# Side-chain substitutions in a nanobody directed at an anti-sigma factor antagonist

## The starting complex

The starting design was a 114-residue nanobody (VHH) modelled against a helical surface of an anti-sigma factor antagonist from Solirubrobacter.

Target sequence: MAAIERFSTASRRIGETTHIEVHGELDCSTVPWLEGRMDAVLHDGHGPVVLDLSDLRFMDVSGLRLAVRLKARAQLHGVDLSLMEGPAPVERVFELTGMRPYVPRTARR

Starting nanobody: QVQLVESGGGLVQAGGSLRLSCAASGSSGRFIEMGWYRQAPGKQRELVAAILGNLPPDYADSVKGRFTLSRDNAKNTVYLQMNSLKPEDTAVYYCNVLSRDAYWGQGTQVTVSS

Backbone model:
Amino acid sequence: MAAIERFSTASRRIGETTHIEVHGELDCSTVPWLEGRMDAVLHDGHGPVVLDLSDLRFMDVSGLRLAVRLKARAQLHGVDLSLMEGPAPVERVFELTGMRPYVPRTARR
Amino acid sequence: QVQLVESGGGLVQAGGSLRLSCAASGSSGRFIEMGWYRQAPGKQRELVAAILGNLPPDYADSVKGRFTLSRDNAKNTVYLQMNSLKPEDTAVYYCNVLSRDAYWGQGTQVTVSS
């Protein structure tokens, strides 16, 4: 891609854990792409999943809603889902909405 | 431990209305999201409407303008008012509440006949 992608994902398996790396901007225009990707990953049900936000440049309220709801969807499929912390602008969305204590985090940053 | 009691489902003709309710009981702290999902045969469970924290209610596009979600915090209860029902709304409707864990109701059938 010659132009900078607004949003992309990459998958890595580390041991039994699947890491879904999220890049670019997560907003109302890109949330459907991540939602579809995660629906497929959770439906397959192959061990724990980490949603890695560490390389995400931006997230708004639409991204927050998806992240919170993925917890419920993962549980429905019997999948352990956690989030790897994003950069300060992304984490600020969790802080400003009071959601930070309610979203599972990986201890390894 | 959290238990959810769903009610209000049933059979209704197209154009009709139903009101679903879901009362959460048990203590697990604050419920940060409360809402409804639905699952039609052969389809995945999909969001219908939910309230996250103090944010405005979020609705699936297919129900906007017809369904209204409200919450009674004193009773830990959410209500889904469903108006102008269509056969495509036929599904099992599941209450969902979120705290540190997610909790799901057993589901209530809504059937909209033409």
């Amino acid at each position: 891609m010659a132009a900078i992608e607004r949003f992309s994902t990459a998958s890595r398996r580390i041991g039994e854990t699947t890491h879904i790396e999220v890049h670019g901007e997560l907003d109302c225009s890109t949330v459907p792409w991540l939602e579809g990707r995660m629906d497929a990953v959770l439906h397959d049900g192959h061990g724990p999943v980490v949603l890695d936000l560490s390389d995400l440049r931006f997230m708004d309220v639409s991204g927050l809603r998806l992240a919170v709801r993925l917890k419920a969807r993962a549980q429905l499929h019997g999948v352990d889902l956690s989030l790897m912390e994003g950069p300060a602008p992304v984490e600020r969305v969790f802080e400003l909405t009071g959601m930070r204590p309610y979203v599972p985090r990986t201890a390894r940053r | 431990q959290v238990q959810l009691v769903e009610s209000g489902g049933g059979l209704v003709q197209a154009g009709g209305s139903l009101r679903l309710s879901c009362a959460a009981s048990g203590s697990s702290g604050r419920f940060i999201e409360m809402g409804w999902y639905r699952q039609a045969p052969g389809k995945q469970r999909e969001l219908v409407a939910a309230i996250l924290g103090n944010l405005p209610p979020d609705y699936a596009d297919s129900v906007k303008g017809r369904f209204t979600l409200s919450r009674d915090n004193a009773k830990n209860t959410v209500y889904l008012q469903m108006n102008s029902l269509k056969p495509e709304d036929t599904a099992v409707y599941y209450c969902n509440v979120l705290s540190r864990d997610a909790y799901w109701g057993q589901g209530t059938q809504v059937t909209v006949s033409s």

Residues are numbered sequentially along each chain, not by an antibody numbering scheme. All structures and effects on binding were derived by computation, and none was measured experimentally.

In CDR1, I32 lay against target M99 and Y102, and E33 formed a salt bridge with target R69. In CDR2, L52 touched target R65, V68 and M99, and L55 touched target V61 and R65. The backbone of P56 hydrogen-bonded to target R65, while D58 lay along target R65 and R69 and paired with the latter's charge.

In CDR3, L98 and the backbone of R100 met target K71, and A102 rested on target A72 with a backbone hydrogen bond to target Q75. Framework residues R45, L47 and W104 touched target L76, R69 and A72, respectively. Each variant was compared with the parent sequence, meaning the best design at that point.

## The CDR loops along the helical face

The CDR3 substitution S99G was predicted to leave binding essentially unchanged. Serine had only grazed target K71 and Y102. Glycine made a backbone hydrogen bond to target K71, but binder L52 lost contact with target V68, and these changes may have offset each other. The parent sequence was retained.

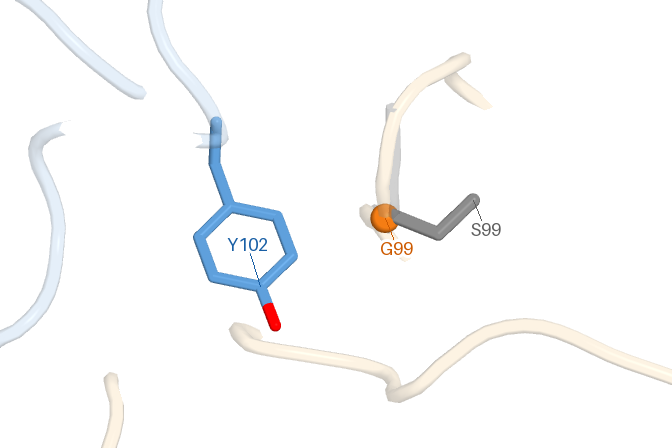
Binder substitution S99G near target Y102, with the old side chain in gray, the new one in orange and target residues in blue. Dashes in these pictures mark polar contacts in a single prediction; some don't hold up in repeat predictions, and the text doesn't count them.

Together, I32L and L98P were predicted to impair binding and were discarded. L32 kept target Y102 but lost M99, and P98 touched target V68 instead of K71. The nanobody shifted, bringing its E33 against target M99 and Y102 and its Y37 against target A72. Loss of the salt bridge between E33 and target R69, and of the hydrogen bond between R100 and target K71, probably outweighed these gains.

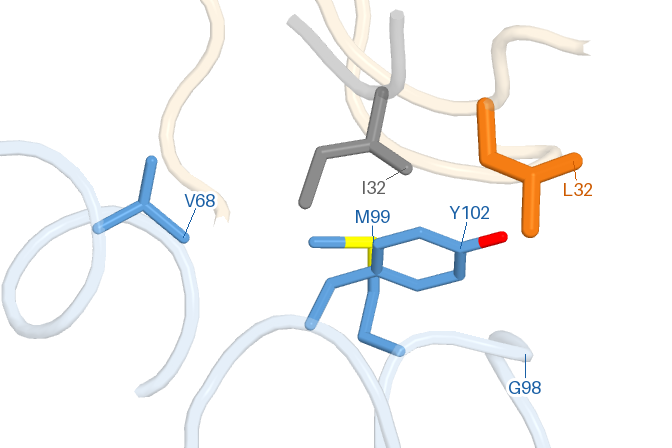
Binder substitution I32L with target V68, G98, M99 and Y102.

D58E, in CDR2, was predicted to impair binding. The longer glutamate formed salt bridges with target R65 as well as R69, although it no longer lay closely against R69. The added charge pairing brought no net benefit here, and aspartate was kept.

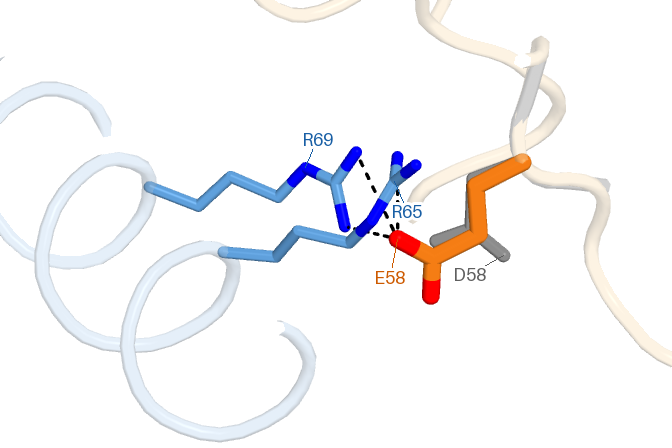
Binder substitution D58E with target R65 and R69.

A severe impairment of binding was predicted for the variant carrying L52R, L55I and D101E. It could not be placed reliably on the target and was dropped. Binder D101 had been peripheral, whereas the leucines had covered target V61, R65, V68 and M99. Arginine at position 52 would put a positive charge on a partly nonpolar patch beside target arginines, a plausible but unisolated cause.

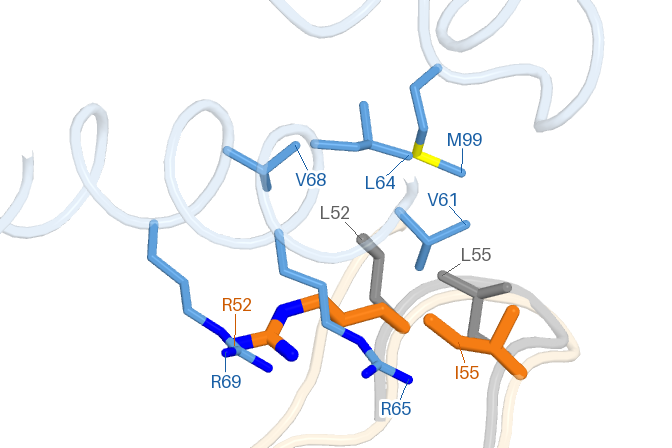
Binder substitutions L52R and L55I laid onto the earlier design's pose, with target V61, L64, R65, V68, R69 and M99.

For L98Y with R100G, predicted binding was about the same, and the parent sequence stood. Y98 traded contact with target K71 for V68 and hydrogen-bonded to the backbone of target Y102. G100 lacked the arginine's backbone bond to target K71, so gains and losses may have balanced.

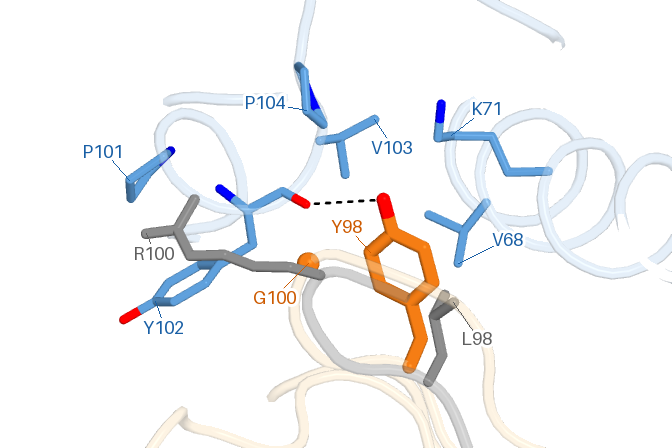
Binder substitutions L98Y and R100G with target V68, K71, P101, Y102, V103 and P104.

R30K, in CDR1, had no appreciable predicted effect on binding and was not adopted. Both side chains were long and positively charged, and both only skimmed target Y102.

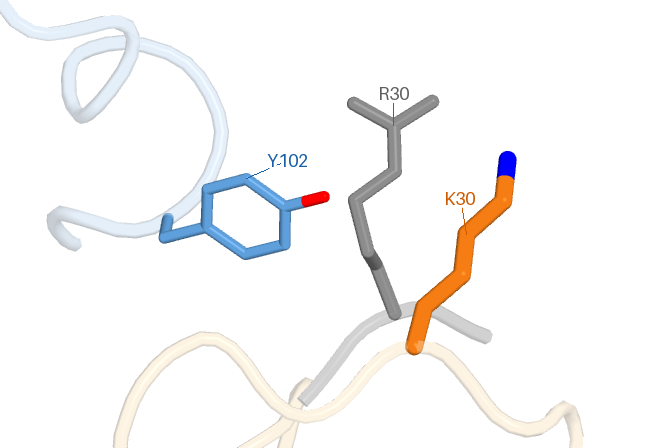
Binder substitution R30K beside target Y102.

Combining I32L, L52V and L55F was predicted to impair binding greatly. No dependable pose emerged, and the variant was set aside. All three substitutions preserved hydrophobicity but altered the shape of residues that had fitted against target V61, R65, V68, M99 and Y102. Nonpolar character alone therefore seemed insufficient for this surface.

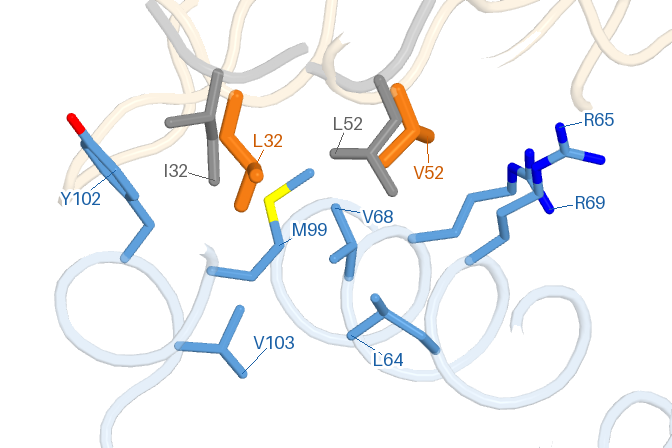
Binder substitutions L52V and I32L with target L64, R65, V68, R69, M99, Y102 and V103.

## The flanks of the site and the target's arginines

I32V with A102V was predicted to improve binding, and this variant became the parent sequence. V32 was smaller than isoleucine but still β-branched, and it kept the contacts with target M99 and Y102. Binder V102 retained alanine's contact with target A72 and its backbone bond to Q75, and now also pressed against Q75. This fuller fit may have compensated for binder L98 and R100 losing their hold on target K71, although the substitutions were not tested separately.

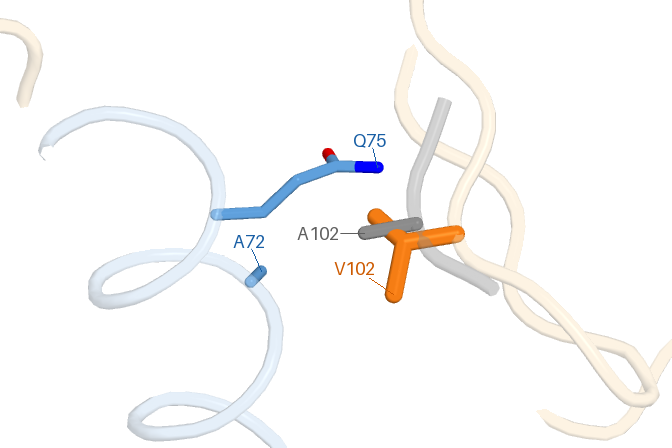
Binder substitution A102V with target A72 and Q75.

The pair R30H and S99K was predicted to impair binding and was not kept. In the new parent sequence, R30 lay against target Y102 and hydrogen-bonded to the backbone of target G98. The shorter histidine lost that bond and only brushed target Y102, while K99 remained as peripheral as serine. Binder L55 also lost contact with target R65, and binder R100 with target Y102.

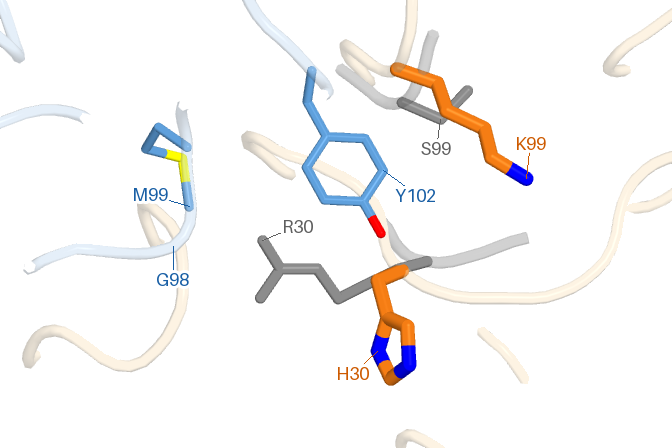
Binder substitutions R30H and S99K with target G98, M99 and Y102.

Introduced into the sequence carrying V32 and V102, D58E was predicted to improve binding and was carried forward. Glutamate again extended the charge pairing from target R69 to R65. This time, binder R45 also gained a backbone hydrogen bond to target R73, and binder L98 regained target K71. The reversal of the earlier result suggested that the value of the longer acid depended on how the rest of the nanobody was seated.

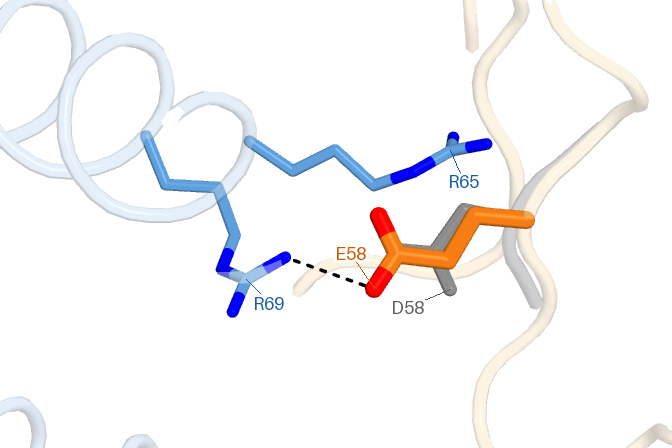
Binder substitution D58E in the V32 and V102 background, with target R65 and R69.

E58Q, S99K and R100L together were predicted to impair binding severely. The modelled placement was unreliable, and the parent sequence was retained. Binder S99 and R100 had made only marginal contacts, whereas E58 had paired with target R65 and R69. Neutralizing that acid was a likely contributor, though its effect could not be separated from the CDR3 changes.

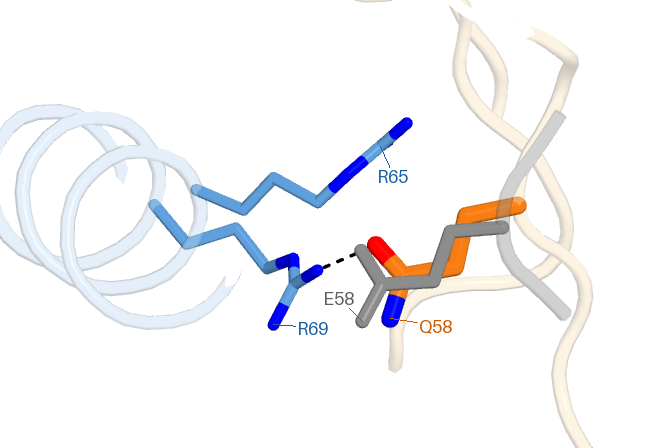
Binder substitution E58Q with target R65 and R69.

## The surface around target Y102

The single substitution R100F was predicted to improve binding and entered the parent sequence. Arginine had made only glancing contact with target K71, P101 and Y102, whereas phenylalanine settled against P101 and Y102. Proline and tyrosine rings offer good nonpolar surfaces for an aromatic side chain, which probably explained the gain. Removing a positive charge near target K71 may also have helped.

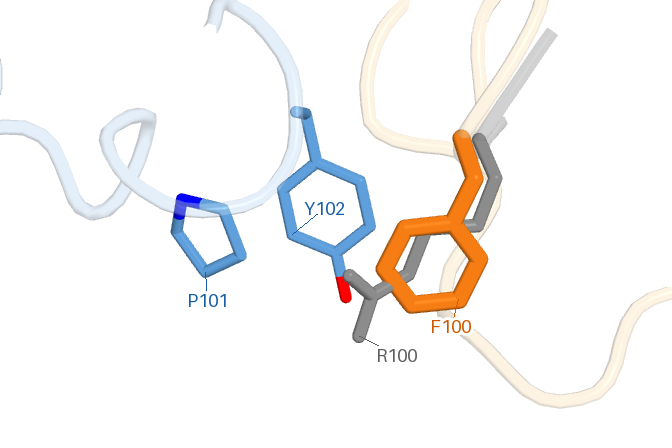
Binder substitution R100F with target P101 and Y102.

The variant with R30L, L55F and S99F was predicted to impair binding markedly and was rejected. L30 lacked the backbone hydrogen bond that R30 now made to target Y102. F55 kept target V61 but exchanged R65 for T97, and F99 came to rest on target Y102. The added aromatic contacts apparently did not make up for what was lost or displaced.

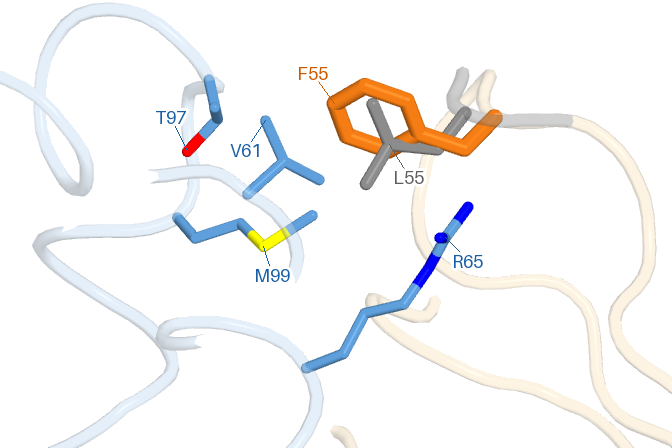
Binder substitution L55F with target V61, R65, T97 and M99.

A large impairment of binding was also predicted for R30H with S99L, which was not retained. Both new side chains lay against target Y102, although the backbone bond from position 30 was gone. Binder V32 reached target V103, E33 paired with target R69, and F100 made a backbone-to-backbone bond with target Y102. However, binder L55 and E58 lost their close fit to target R65, suggesting that crowding around target Y102 had unseated CDR2.

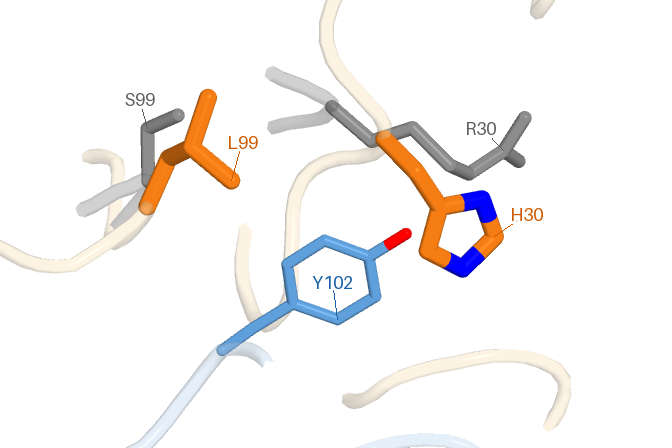
Binder substitutions R30H and S99L beside target Y102.

S99G, repeated in the sequence carrying F100, was predicted to impair binding strongly, so serine stayed. Neither residue made more than slight contact with the target, and the contacts did not explain the result. One possibility was that glycine, tolerated in the starting design, made the altered CDR3 too flexible.

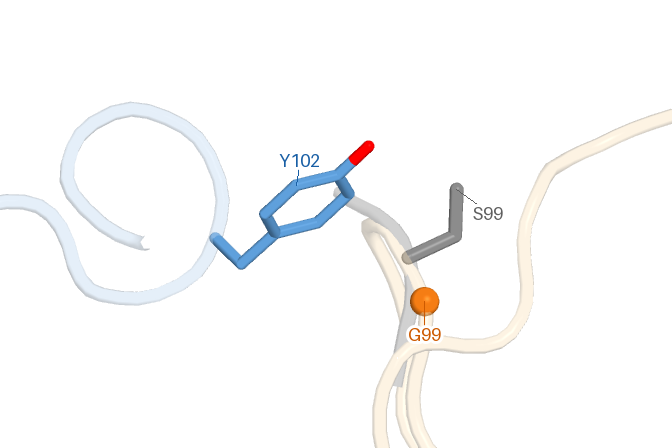
Binder substitution S99G in the F100 background, near target Y102.

Retesting R30K left predicted binding about level, and arginine was kept. Lysine only grazed target Y102 and lacked the backbone hydrogen bond to it. That bond thus appeared dispensable, and its loss alone was unlikely to explain the results with leucine or histidine at this position.

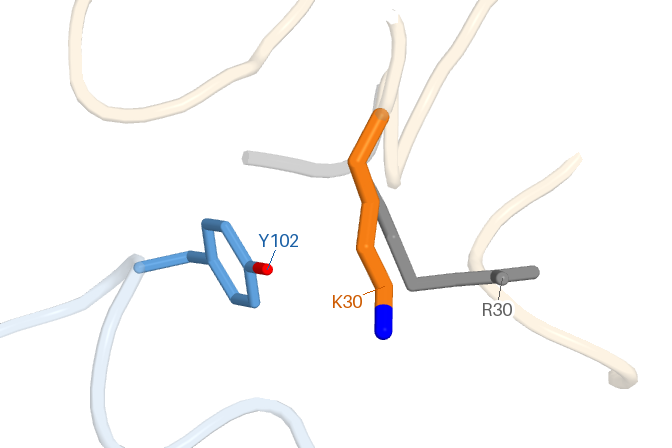
Binder substitution R30K in the F100 background, beside target Y102.

## The surface around target V68 and K71

G29W, L52T and P57L in combination were predicted to impair binding greatly and were not carried forward. W29 found no stable contact, and L57, like proline, only skimmed target R65. L52 had covered target L64, R65, V68 and M99, whereas the smaller, polar threonine kept only R65 and hydrogen-bonded to R69. New contacts from binder V32 to target V68 and from E33 to target R69 seemingly could not replace that nonpolar coverage.

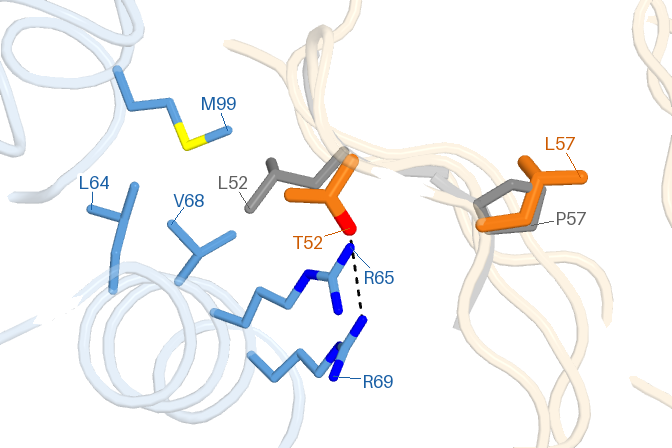
Binder substitutions L52T and P57L with target L64, R65, V68, R69 and M99.

Improved binding was predicted for E33Y, P56G and L98Q together, and this variant became the parent sequence. Y33 touched target V68, as glutamate had, but offered a ring better suited to a nonpolar neighbor. G56 preserved the backbone bond to target R65. Q98 gave up leucine's nonpolar contacts with target V68 and K71 and instead hydrogen-bonded to the backbone of V68.

Elsewhere in this variant, the backbones of binder S99 and F100 bonded to target K71, and framework Q44 bonded to target R73, while binder V102 lost its bond to target Q75. The richer polar network may have produced the gain, but no single substitution could be credited.

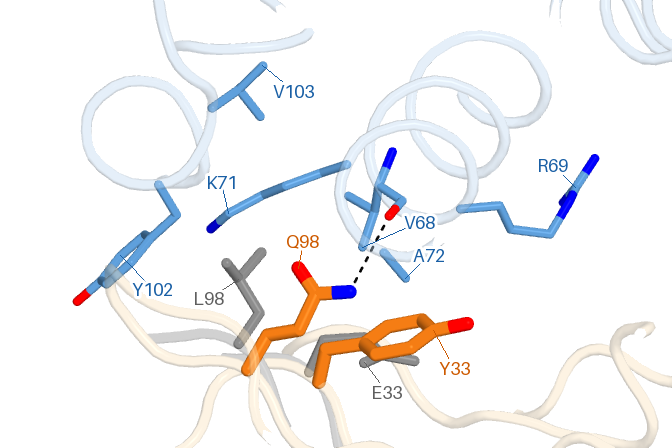
Binder substitutions L98Q and E33Y with target V68, R69, K71, A72, Y102 and V103.

E58D with N96Y and F100L was predicted to impair binding substantially, and the parent sequence was kept. D58 reproduced the glutamate's contacts with target R65 and R69, and Y96 made no lasting contact. L100 still touched target Y102 but lost P101 and the backbone bond to K71. Binder S99 also lost its bond to target K71, and Q98 switched from the backbone of target V68 to that of Y102. The contact changes thus pointed to a disturbed CDR3 as the likely cause.

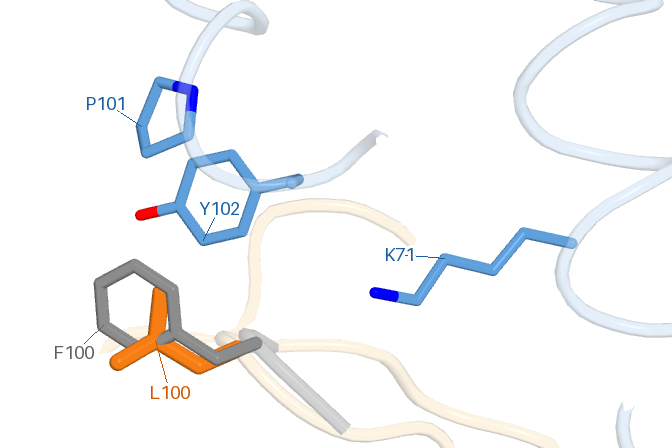
Binder substitution F100L with target K71, P101 and Y102.

## The final complex and the target's preferences

The best design overall carried I32V, E33Y, P56G, D58E, L98Q, R100F and A102V. It was predicted to bind far better than the starting nanobody, and its interface was modelled with confidence.

Final nanobody: QVQLVESGGGLVQAGGSLRLSCAASGSSGRFVYMGWYRQAPGKQRELVAAILGNLGPEYADSVKGRFTLSRDNAKNTVYLQMNSLKPEDTAVYYCNVQSFDVYWGQGTQVTVSS

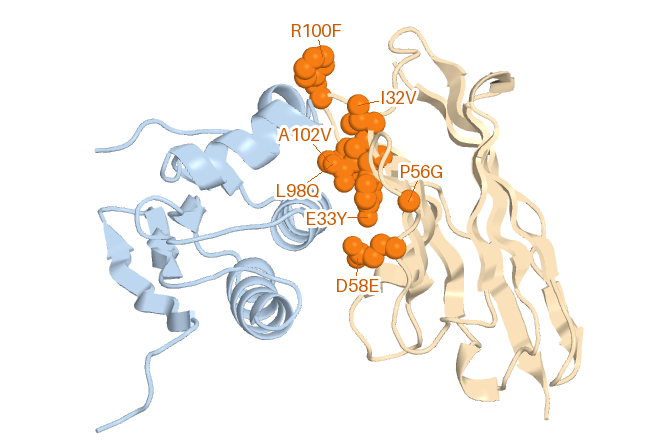
The whole final complex, with the target in pale blue, the binder in pale orange and the side chains that differ from the start as orange spheres.

The predictions favored closely fitted nonpolar side chains at the center of the site: L52 over target L64, R65, V68 and M99, with L55 beside target R65 and V32 against target M99 and Y102. The clearest single gain in nonpolar contact came from an aromatic ring at binder position 100, against target P101 and Y102. Binder Y33 at target V68 and binder V102 at target K71, A72 and Q75 were favored as parts of combinations.

Around these contacts, the predictions favored an acid at binder position 58 facing target R65 and R69, with glutamate preferred only after V32 and V102 were present. The best model also had hydrogen bonds from binder G56 to target R65, from Q98 to the backbone of target V68, and from the backbones of S99 and F100 to target K71. Framework Q44, R45, L47 and W104 supported the interface along target R69 to L76.

The predictions disfavored every variant that replaced binder L52 or L55, neutralized position 58, put leucine at position 32 or 100, or placed a large side chain at position 99, although each of these changes was tested only alongside others. Glycine at position 99 was disfavored on its own in the later background, so even a residue with little direct contact was best judged in the sequence that would carry it.